The target is a LURP-one-related family protein from Chloroflexi bacterium RBG_13_48_10.

Target sequence: MRQKTVSIGNDYWVENEQAEKVYEIDGKIGVSKNFVFEDAHGKKLAKIRKVLLTVRETMEIEGPDGEILAMVKKALFTPLMEHFVVNMNHGPDLEIHGNILDHEYTIVEGRNQVAKVSKKLFNLRDSYSISIEPGQDDVIILSVVVCIDEMTHSGK

Starting minibinder: MSEEELEGLTPAQKEIKRLKKKTWDAFIEKLREFDKIENVIEELFDKGIITFKQAKELDNAVMALGIRAYLEYEKVMEPIEKLEEEQ

Predicted structure:
């Protein structure tokens, strides 16, 4: 089980269990909901962007070489529950279940939990605590968390 | 449900948790079927068979199915949670 903390400001940055910065997810100047996912050295690992003119609200995760890795789609929402579907280009799709308005949800592959996400409310700024199961891709899971944060109506 | 979550529960408490899981799973399966409908709507739009406006109208109708399924799920789960509290 790997723990990551995602801090929210003008951009997102990610720390490991030792509070070391391991990733940075930077917004593009002048382009809403468009981000570059980088390692601590500035190497591009992914690109995240809102897809325009879609039936369901959609954000796209693209690999460093331009391949579409996943599409995160907003499906159902109520005051107590939001449901997202992650269409994976390779491998099984993911789903998000839980109370996303309280920032507590799980990411699942079929019946198997692959990550758990909860919001930390005691920071000077909002952050998420993310527990990632062994064998899961940090870049995909953390990109999905950013997509959900961007598509949630809590002032974003 | 993990073995750790079940530790220390009475047989009755375990059966109530099993009922909660089955209720949740039934609801999730409905959402998965609605997602399949949404996939078809998106495909029809992408192929140009329907317009964006028509696709959004269909999307809204499927969303209404999802909202109703959630409300019906809550009507079943709320009494189950009350039984759980009484154990």
């Amino acid at each position: 089980m790997r723990q990551k903390t995602v801090s929210i400001g003008n951009d997102y940055w990610v720390e490991n269990e030792q509070a070391e910065k391991v990733y940075e997810i930077d917004g593009k100047i002048g382009v809403s909901k468009n981000f570059v996912f980088e390692d601590a050295h500035g190497k591009k690992l992914a690109k995240i962007r809102k897809v325009l003119l879609t039936v369901r609200e959609t954000m796209e995760i693209e690999g460093p070489d331009g391949e579409i890795l996943a599409m995160v789609k907003k499906a159902l929402f109520t005051p107590l529950m939001e449901h997202f579907v992650v269409n994976m280009n390779h491998g099984p799709d993911l789903e998000i279940h839980g109370n996303i308005l309280d920032h507590e949800y799980t990411i699942v592959e079929g019946r198997n939990q692959v990550a758990k996400v909860s919001k930390k409310l005691f920071n000077l700024r909002d952050s998420y605590s993310i527990s990632i199961e062994p064998g899961q891709d940090d870049v995909i899971i953390l990109s999905v968390v950013v997509c959900i944060d961007e598509m949630t109506h809590s002032g974003k | 449900m993990s073995e750790e979550e079940l530790e220390g529960l009475t047989p009755a408490q375990k059966e109530i948790k099993r009922l909660k899981k089955k209720t949740w799973d039934a609801f999730i399966e409905k959402l998965r079927e609605f997602d399949k409908i949404e996939n078809v709507i998106e495909e029809l739009f992408d192929k140009g068979i329907i317009t964006f406006k028509q696709a959004k109208e269909l999307d809204n109708a499927v969303m209404a199915l999802g909202i109703r399924a959630y409300l019906e799920y809550e009507k079943v789960m709320e009494p189950i949670e009350k039984l759980e509290e009484e154990q």

All structures and binding effects described here were computed, not measured.

## Variant 1: E42Q

Binder E42, on helix 1, lay against target V55 and K73 and formed salt bridges with R56 and K73. With E42Q, predicted affinity fell sharply, and the binder could not be placed reliably. Glutamine is similar in size but neutral, so the negative charge probably mattered. The starting design remained the incumbent.

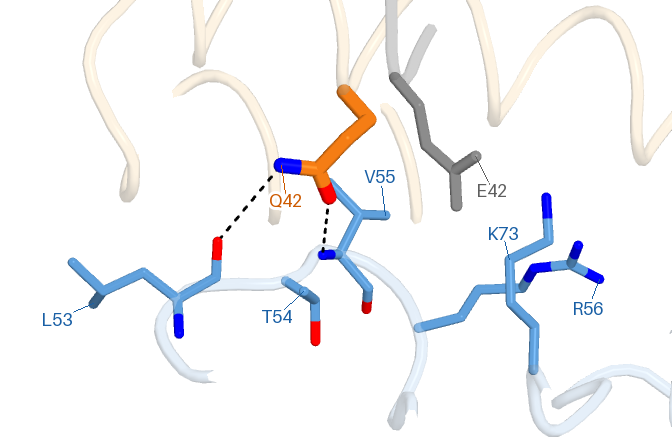
E42Q near target V55, R56 and K73, with the old side chain gray, the new one orange and target residues blue. Each close-up shows one of several predicted models, with close polar atoms joined by dashes; only those that persist from model to model count as bonds in the text.

## Variant 2: W24Y/R32Y/F52I

On the binder, W24 touched target M81 and H97, R32 bonded to target E95 and the G110 backbone, and F52 met target L53 and T54. Predicted affinity rose, and all three mutations were carried forward.

Y24 kept its contact with target H97 and hydrogen-bonded to the G98 backbone. Y32 lay across target H83, V85 and E95, bonding to the F84 and I96 backbone, while I52 met target V55. Tyrosine plausibly suits these strands by pairing a flat ring with a hydroxyl, though no mutation was tested alone.

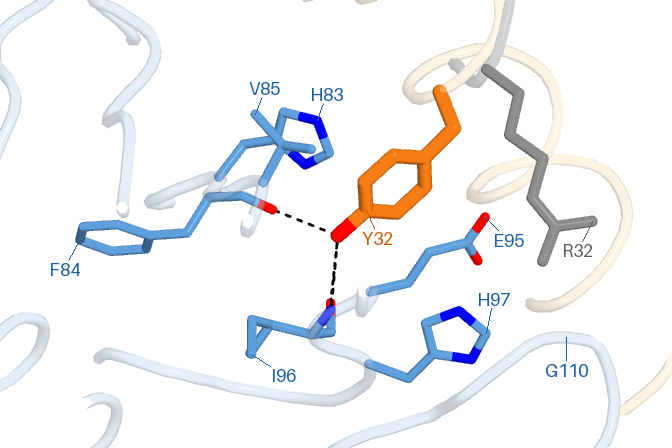
R32Y among target H83, F84, V85, E95, I96 and G110.

## Variant 3: E74M

Binder E74, on helix 2, had no lasting contact with the target. E74M left predicted affinity essentially unchanged and was not kept. Methionine found no partner either, suggesting that the position lies outside the interface.

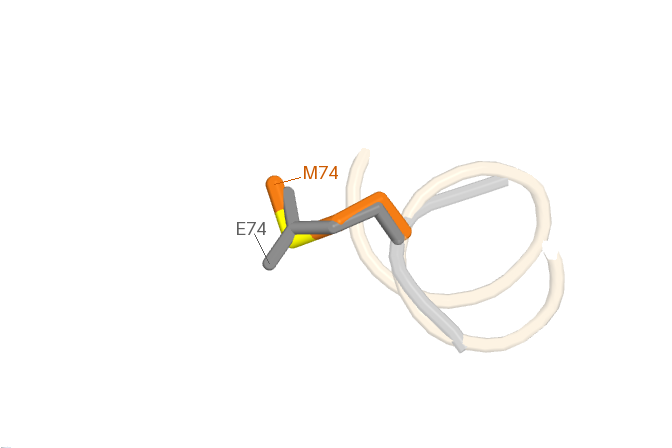
E74M, with no target residue close enough to draw.

## Variant 4: Y32T/M63I/I67S

Binder Y32 spanned the target strands around H83 and E95. On helix 2, M63 touched target L76 and F77, and I67 touched target T78. The predicted effect was strongly negative, and the incumbent stayed. T32 only grazed target E95, I63 retained just L76, and S67 hardly reached T78. The shorter side chains probably covered too little surface.

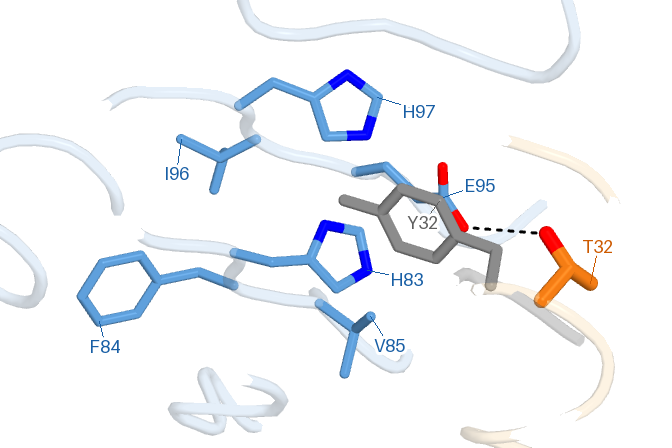
Y32T facing target H83, V85 and E95.

## Variant 5: Y24W/F45Y/Y70F

Binder Y24 engaged target H97 and the G98 backbone, F45 rested against target V55, and Y70 met target L80 and M81. Predicted affinity dropped steeply, so the variant was discarded. No dependable complex emerged. Losing the hydroxyl at 24, or adding one beside the target's nonpolar V55, may have contributed.

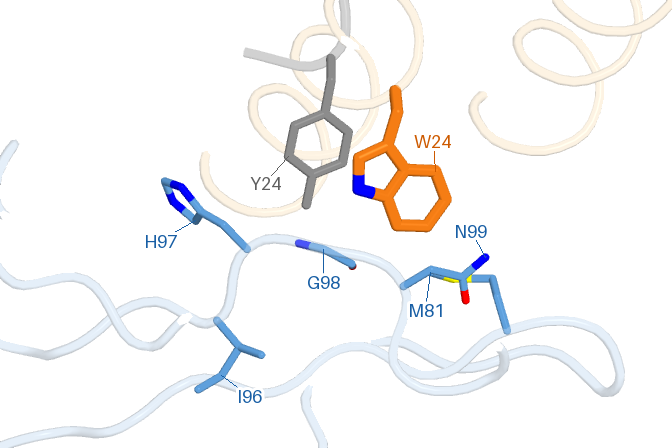
Y24W near target M81, H97 and G98.

## Variant 6: E29D/E38R/Y70E

Binder E29 had no regular partner, E38 lay against target R56, and Y70 covered target L80 and M81. A large fall in predicted affinity left the incumbent in place.

Yet new contacts appeared. D29 paired with target R111, R38 touched target R56, A75 and F77 and bonded to the L76 backbone, and E70 bonded to target T78 while keeping M81. Placing two arginines together, or a charge on a nonpolar patch, may have cost more than these gained.

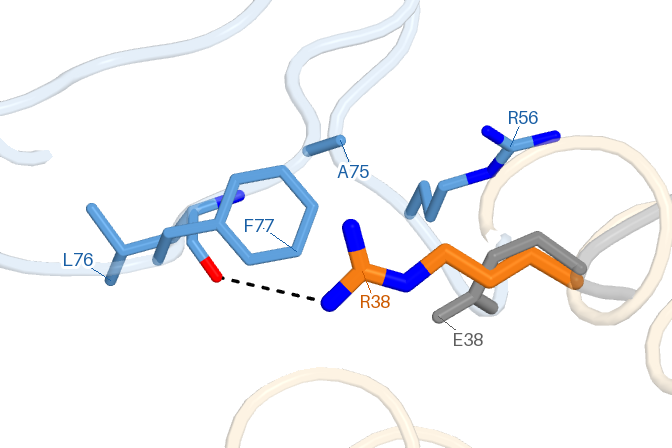
E38R beside target R56, A75, L76 and F77.

## Variant 7: A26P/N60D/Y70F

Binder A26 and N60 made no persistent target contacts, while Y70 touched target L80 and M81. The predicted effect was positive, and this variant became the incumbent.

P26 and D60 stayed out of contact, and F70 kept both partners. Elsewhere, binder I67 gained target L76 and binder F27 lost target M81. Phenylalanine may suit the nonpolar patch, but the contacts did not clearly explain the gain. Y70F had also been in variant 5, which shifted suspicion there toward the other two mutations.

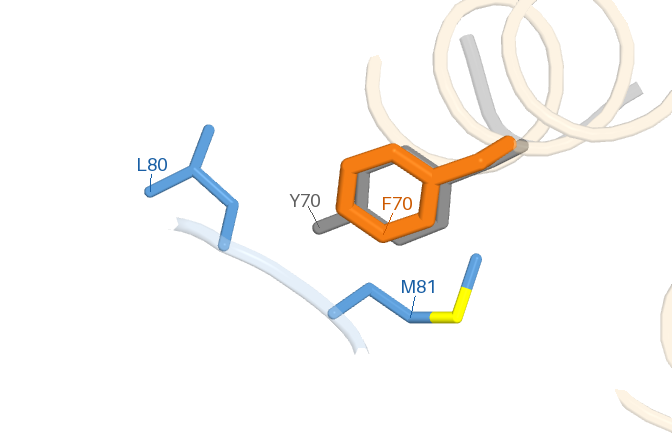
Y70F against target L80 and M81.

## Variant 8: F27E/I52A/D59L

Binder F27 brushed target M81, while I52 and D59 both contacted target V55. Predicted affinity fell a long way, and nothing was retained. The binding arrangement became uncertain. Trimming I52 may have uncovered the valine, and the other mutations could have upset the local charge balance.

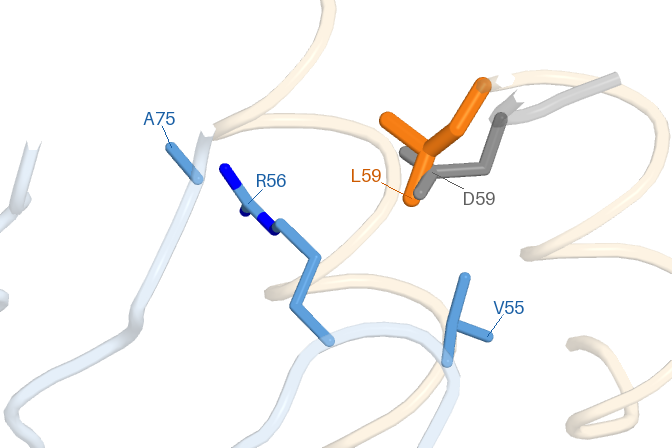
D59L near target V55, R56 and A75, with the variant laid onto the earlier design's pose.

## Variant 9: Y32M/K56F/I67M

Binder Y32 held its contacts across the target strands, K56 hydrogen-bonded to the backbone of target T54 and V55, and I67 touched target L76 and T78. The incumbent survived, as the predicted effect was heavily negative. M32 reached only target E95, F56 only V55 and M67 only T78, and binder I52 lost target V55. Nonpolar contact probably could not replace the missing backbone hydrogen bonds.

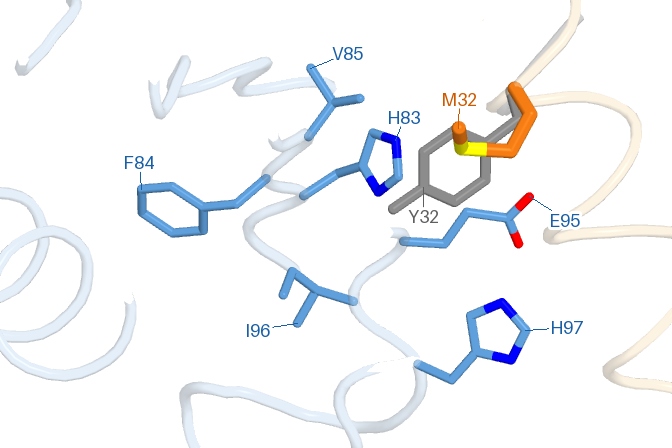
Y32M near target H83, F84, V85, E95 and I96.

## Variant 10: E38Q

Binder E38 now formed a salt bridge with target R56. E38Q raised predicted affinity and was adopted. Q38 still lay against target R56, hydrogen-bonding to it and to the A75 backbone, and binder M63 picked up target F77. An amide both donates and accepts hydrogen bonds, which likely helped here. The charge may have been dispensable because binder D35 and E42 already flanked the arginine.

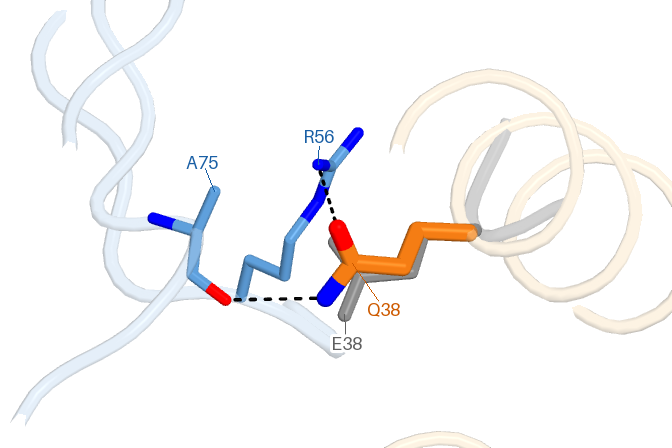
E38Q with target R56 and A75.

## Variant 11: Q38N/A55S/D59K

Binder Q38 linked target R56 and A75, while binder A55 and D59 touched target V55. Predicted affinity declined steeply, and the incumbent was kept. The model found no trustworthy placement. Asparagine may be too short for that link, serine adds polarity beside the valine, and lysine brings positive charge near target R56.

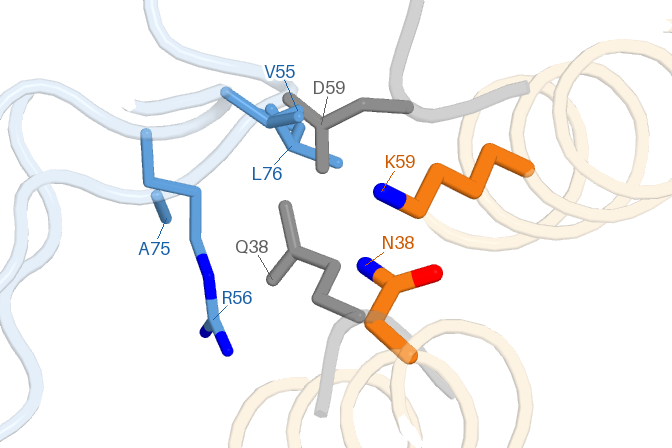
Q38N and D59K around target V55, R56, A75 and L76.

## Variant 12: E42L

Binder E42 still touched target V55 and paired with R56 and K73. For E42L the predicted effect was strongly negative, and the mutation was dropped. The binder again lacked a credible position. With both a polar and a nonpolar neutral replacement faring badly, the carboxylate appeared to be the important feature.

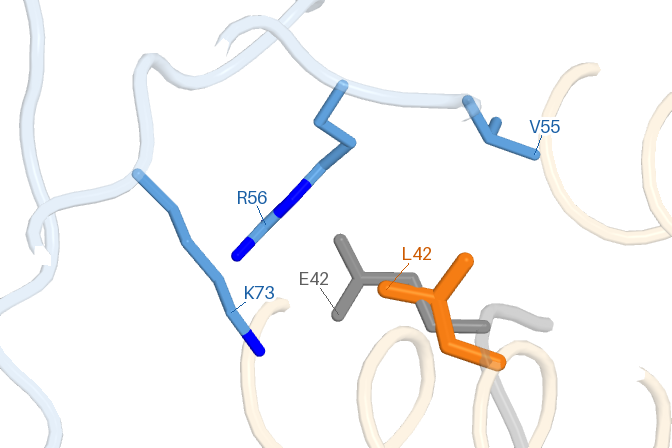
E42L near target V55, R56 and K73.

## Variant 13: I28L/I41M/I67H

Binder I28 touched target H97, I41 skimmed target V55, and I67 met target L76 and T78. Predicted affinity fell, less severely than in the preceding variant, and the incumbent stood. L28 kept target H97 and M41 engaged V55, but H67 lost L76. Binder Y32 also lost its bond to the target F84 backbone. These losses may have outweighed the added contact.

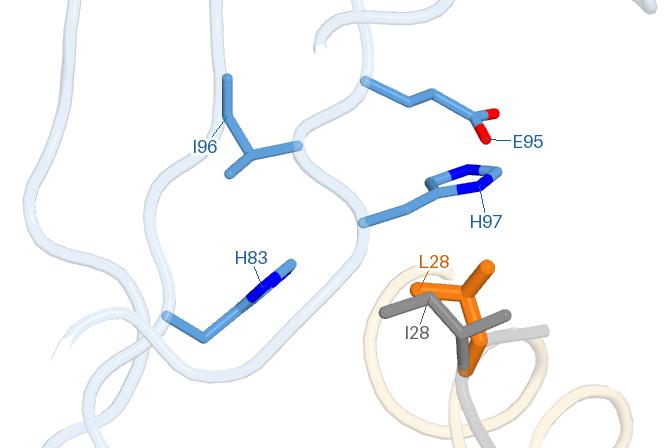
I28L near target H83, E95, I96 and H97.

## Variant 14: D35F/Q38I/K56T

Binder D35 paired with target R56 and touched V85, Q38 bonded to target R56 and A75, and K56 lightly contacted target T54 and V55. This combination greatly lowered predicted affinity and was set aside.

F35 spread over target A75, L76, H83 and V85, but I38 and T56 made only marginal contacts. Binder D59 gained a salt bridge to target R56, while binder N39 lost its bond there. The extra nonpolar contact apparently did not compensate for disrupting the arginine's polar partners.

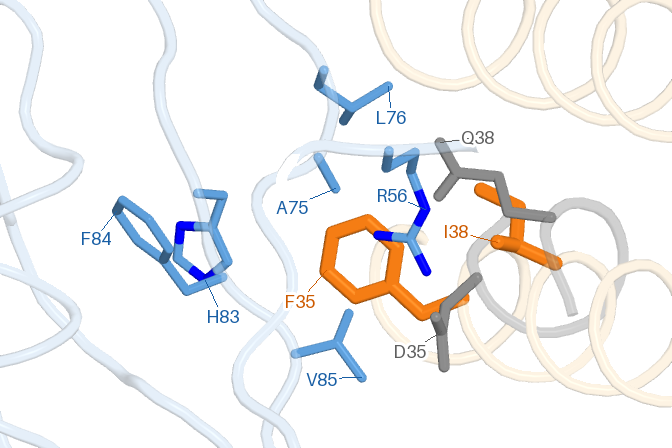
D35F and Q38I among target R56, A75, L76, H83 and V85.

## Variant 15: Y24H/D35F/K56I

Binder Y24 met target H97 and G98, D35 met target R56 and V85, and K56 sat at the edge of target T54 and V55. The predicted effect was again sharply negative, leaving the incumbent unchanged. No well-defined complex formed in the model. Removing the D35 salt bridge was a plausible cause shared with variant 14, though never isolated.

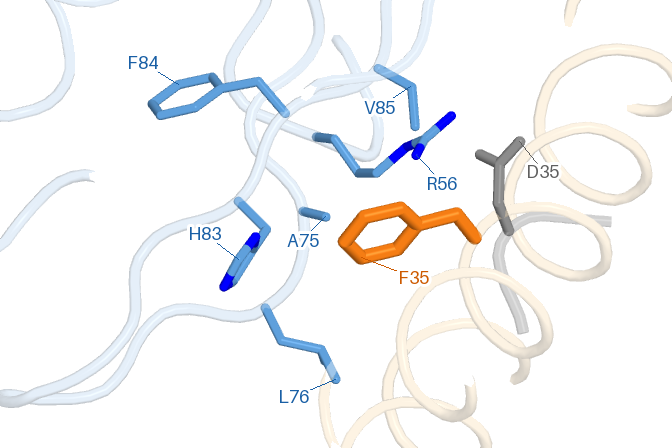
D35F near target R56, L76, H83 and V85.

## Variant 16: Y24F/I28E/Y32L

Binder Y24 and I28 both touched target H97, and both tyrosines bonded to target backbone. Predicted affinity fell markedly, and the variant was not pursued. F24 lost regular contact, E28 kept target H97, and L32 retained only target E95. Binder D35 exchanged its salt bridge with target R56 for a hydrogen bond to H83. The tyrosine hydroxyls may have helped hold helix 1 in position.

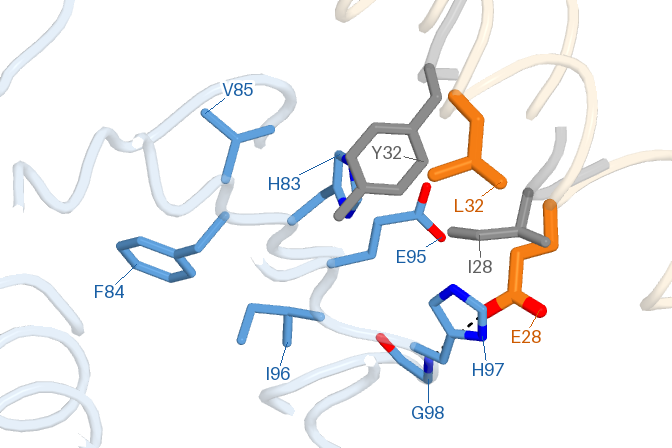
Y32L and I28E near target H83, V85, E95 and H97.

## Variant 17: L31F/Y32F/D35G

Binder L31 touched target H83, Y32 lay across the target strands, and D35 paired with target R56. A large loss of predicted affinity followed, so the incumbent remained. The binder's placement was too uncertain to assign contacts. The mutations removed a hydroxyl and a carboxylate, and glycine may also have destabilized the helix.

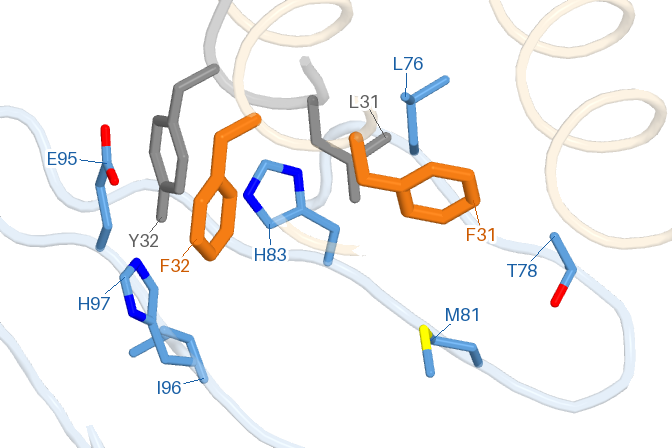
Y32F and L31F near target L76, M81, H83 and E95.

## The resulting design

Variant 10 was the best overall, carrying W24Y/A26P/R32Y/E38Q/F52I/N60D/Y70F. Its predicted affinity was far above that of the start, and its interface was modelled with confidence.

Final sequence: MSEEELEGLTPAQKEIKRLKKKTYDPFIEKLYEFDKIQNVIEELFDKGIITIKQAKELDDAVMALGIRAFLEYEKVMEPIEKLEEEQ

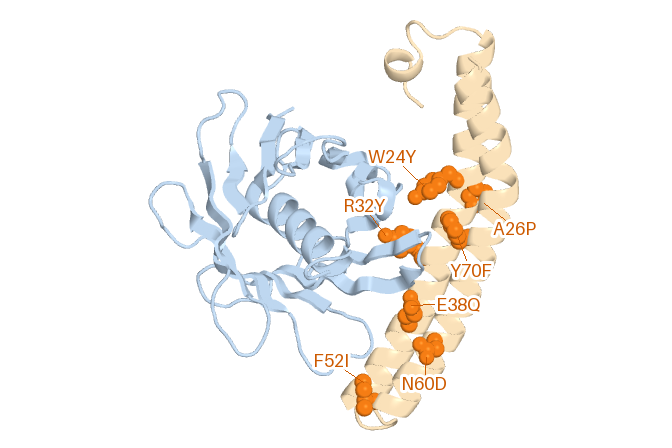
The final complex, with the target pale blue, the binder pale orange and side chains that differ from the start as orange spheres.

## What the target wants

The predictions favor a polar network around target R56 and K73. The clearest evidence, from single mutations, supports binder glutamate at 42 to pair with both, and glutamine at 38 to link target R56 with the A75 backbone. Binder D35 and N39 complete the network.

They also favor tyrosines at binder 24 and 32, whose rings cover target side chains while bonding to exposed backbone at G98, F84 and I96. Binder I28 and L31 cover target H97 and H83. Binder F45, I52, A55 and D59 surround target V55, and the nonpolar F27, M63, I67 and F70 meet the target stretch from L76 to M81. Support for these choices comes from modelled contacts and combined mutations, so it is less direct.

The predictions argue against neutralizing binder 42 and, more tentatively, against replacing D35 or either tyrosine, adding positive charge near target R56, or shortening the nonpolar side chains. They give no reason to trade the polar network for more hydrophobic contact.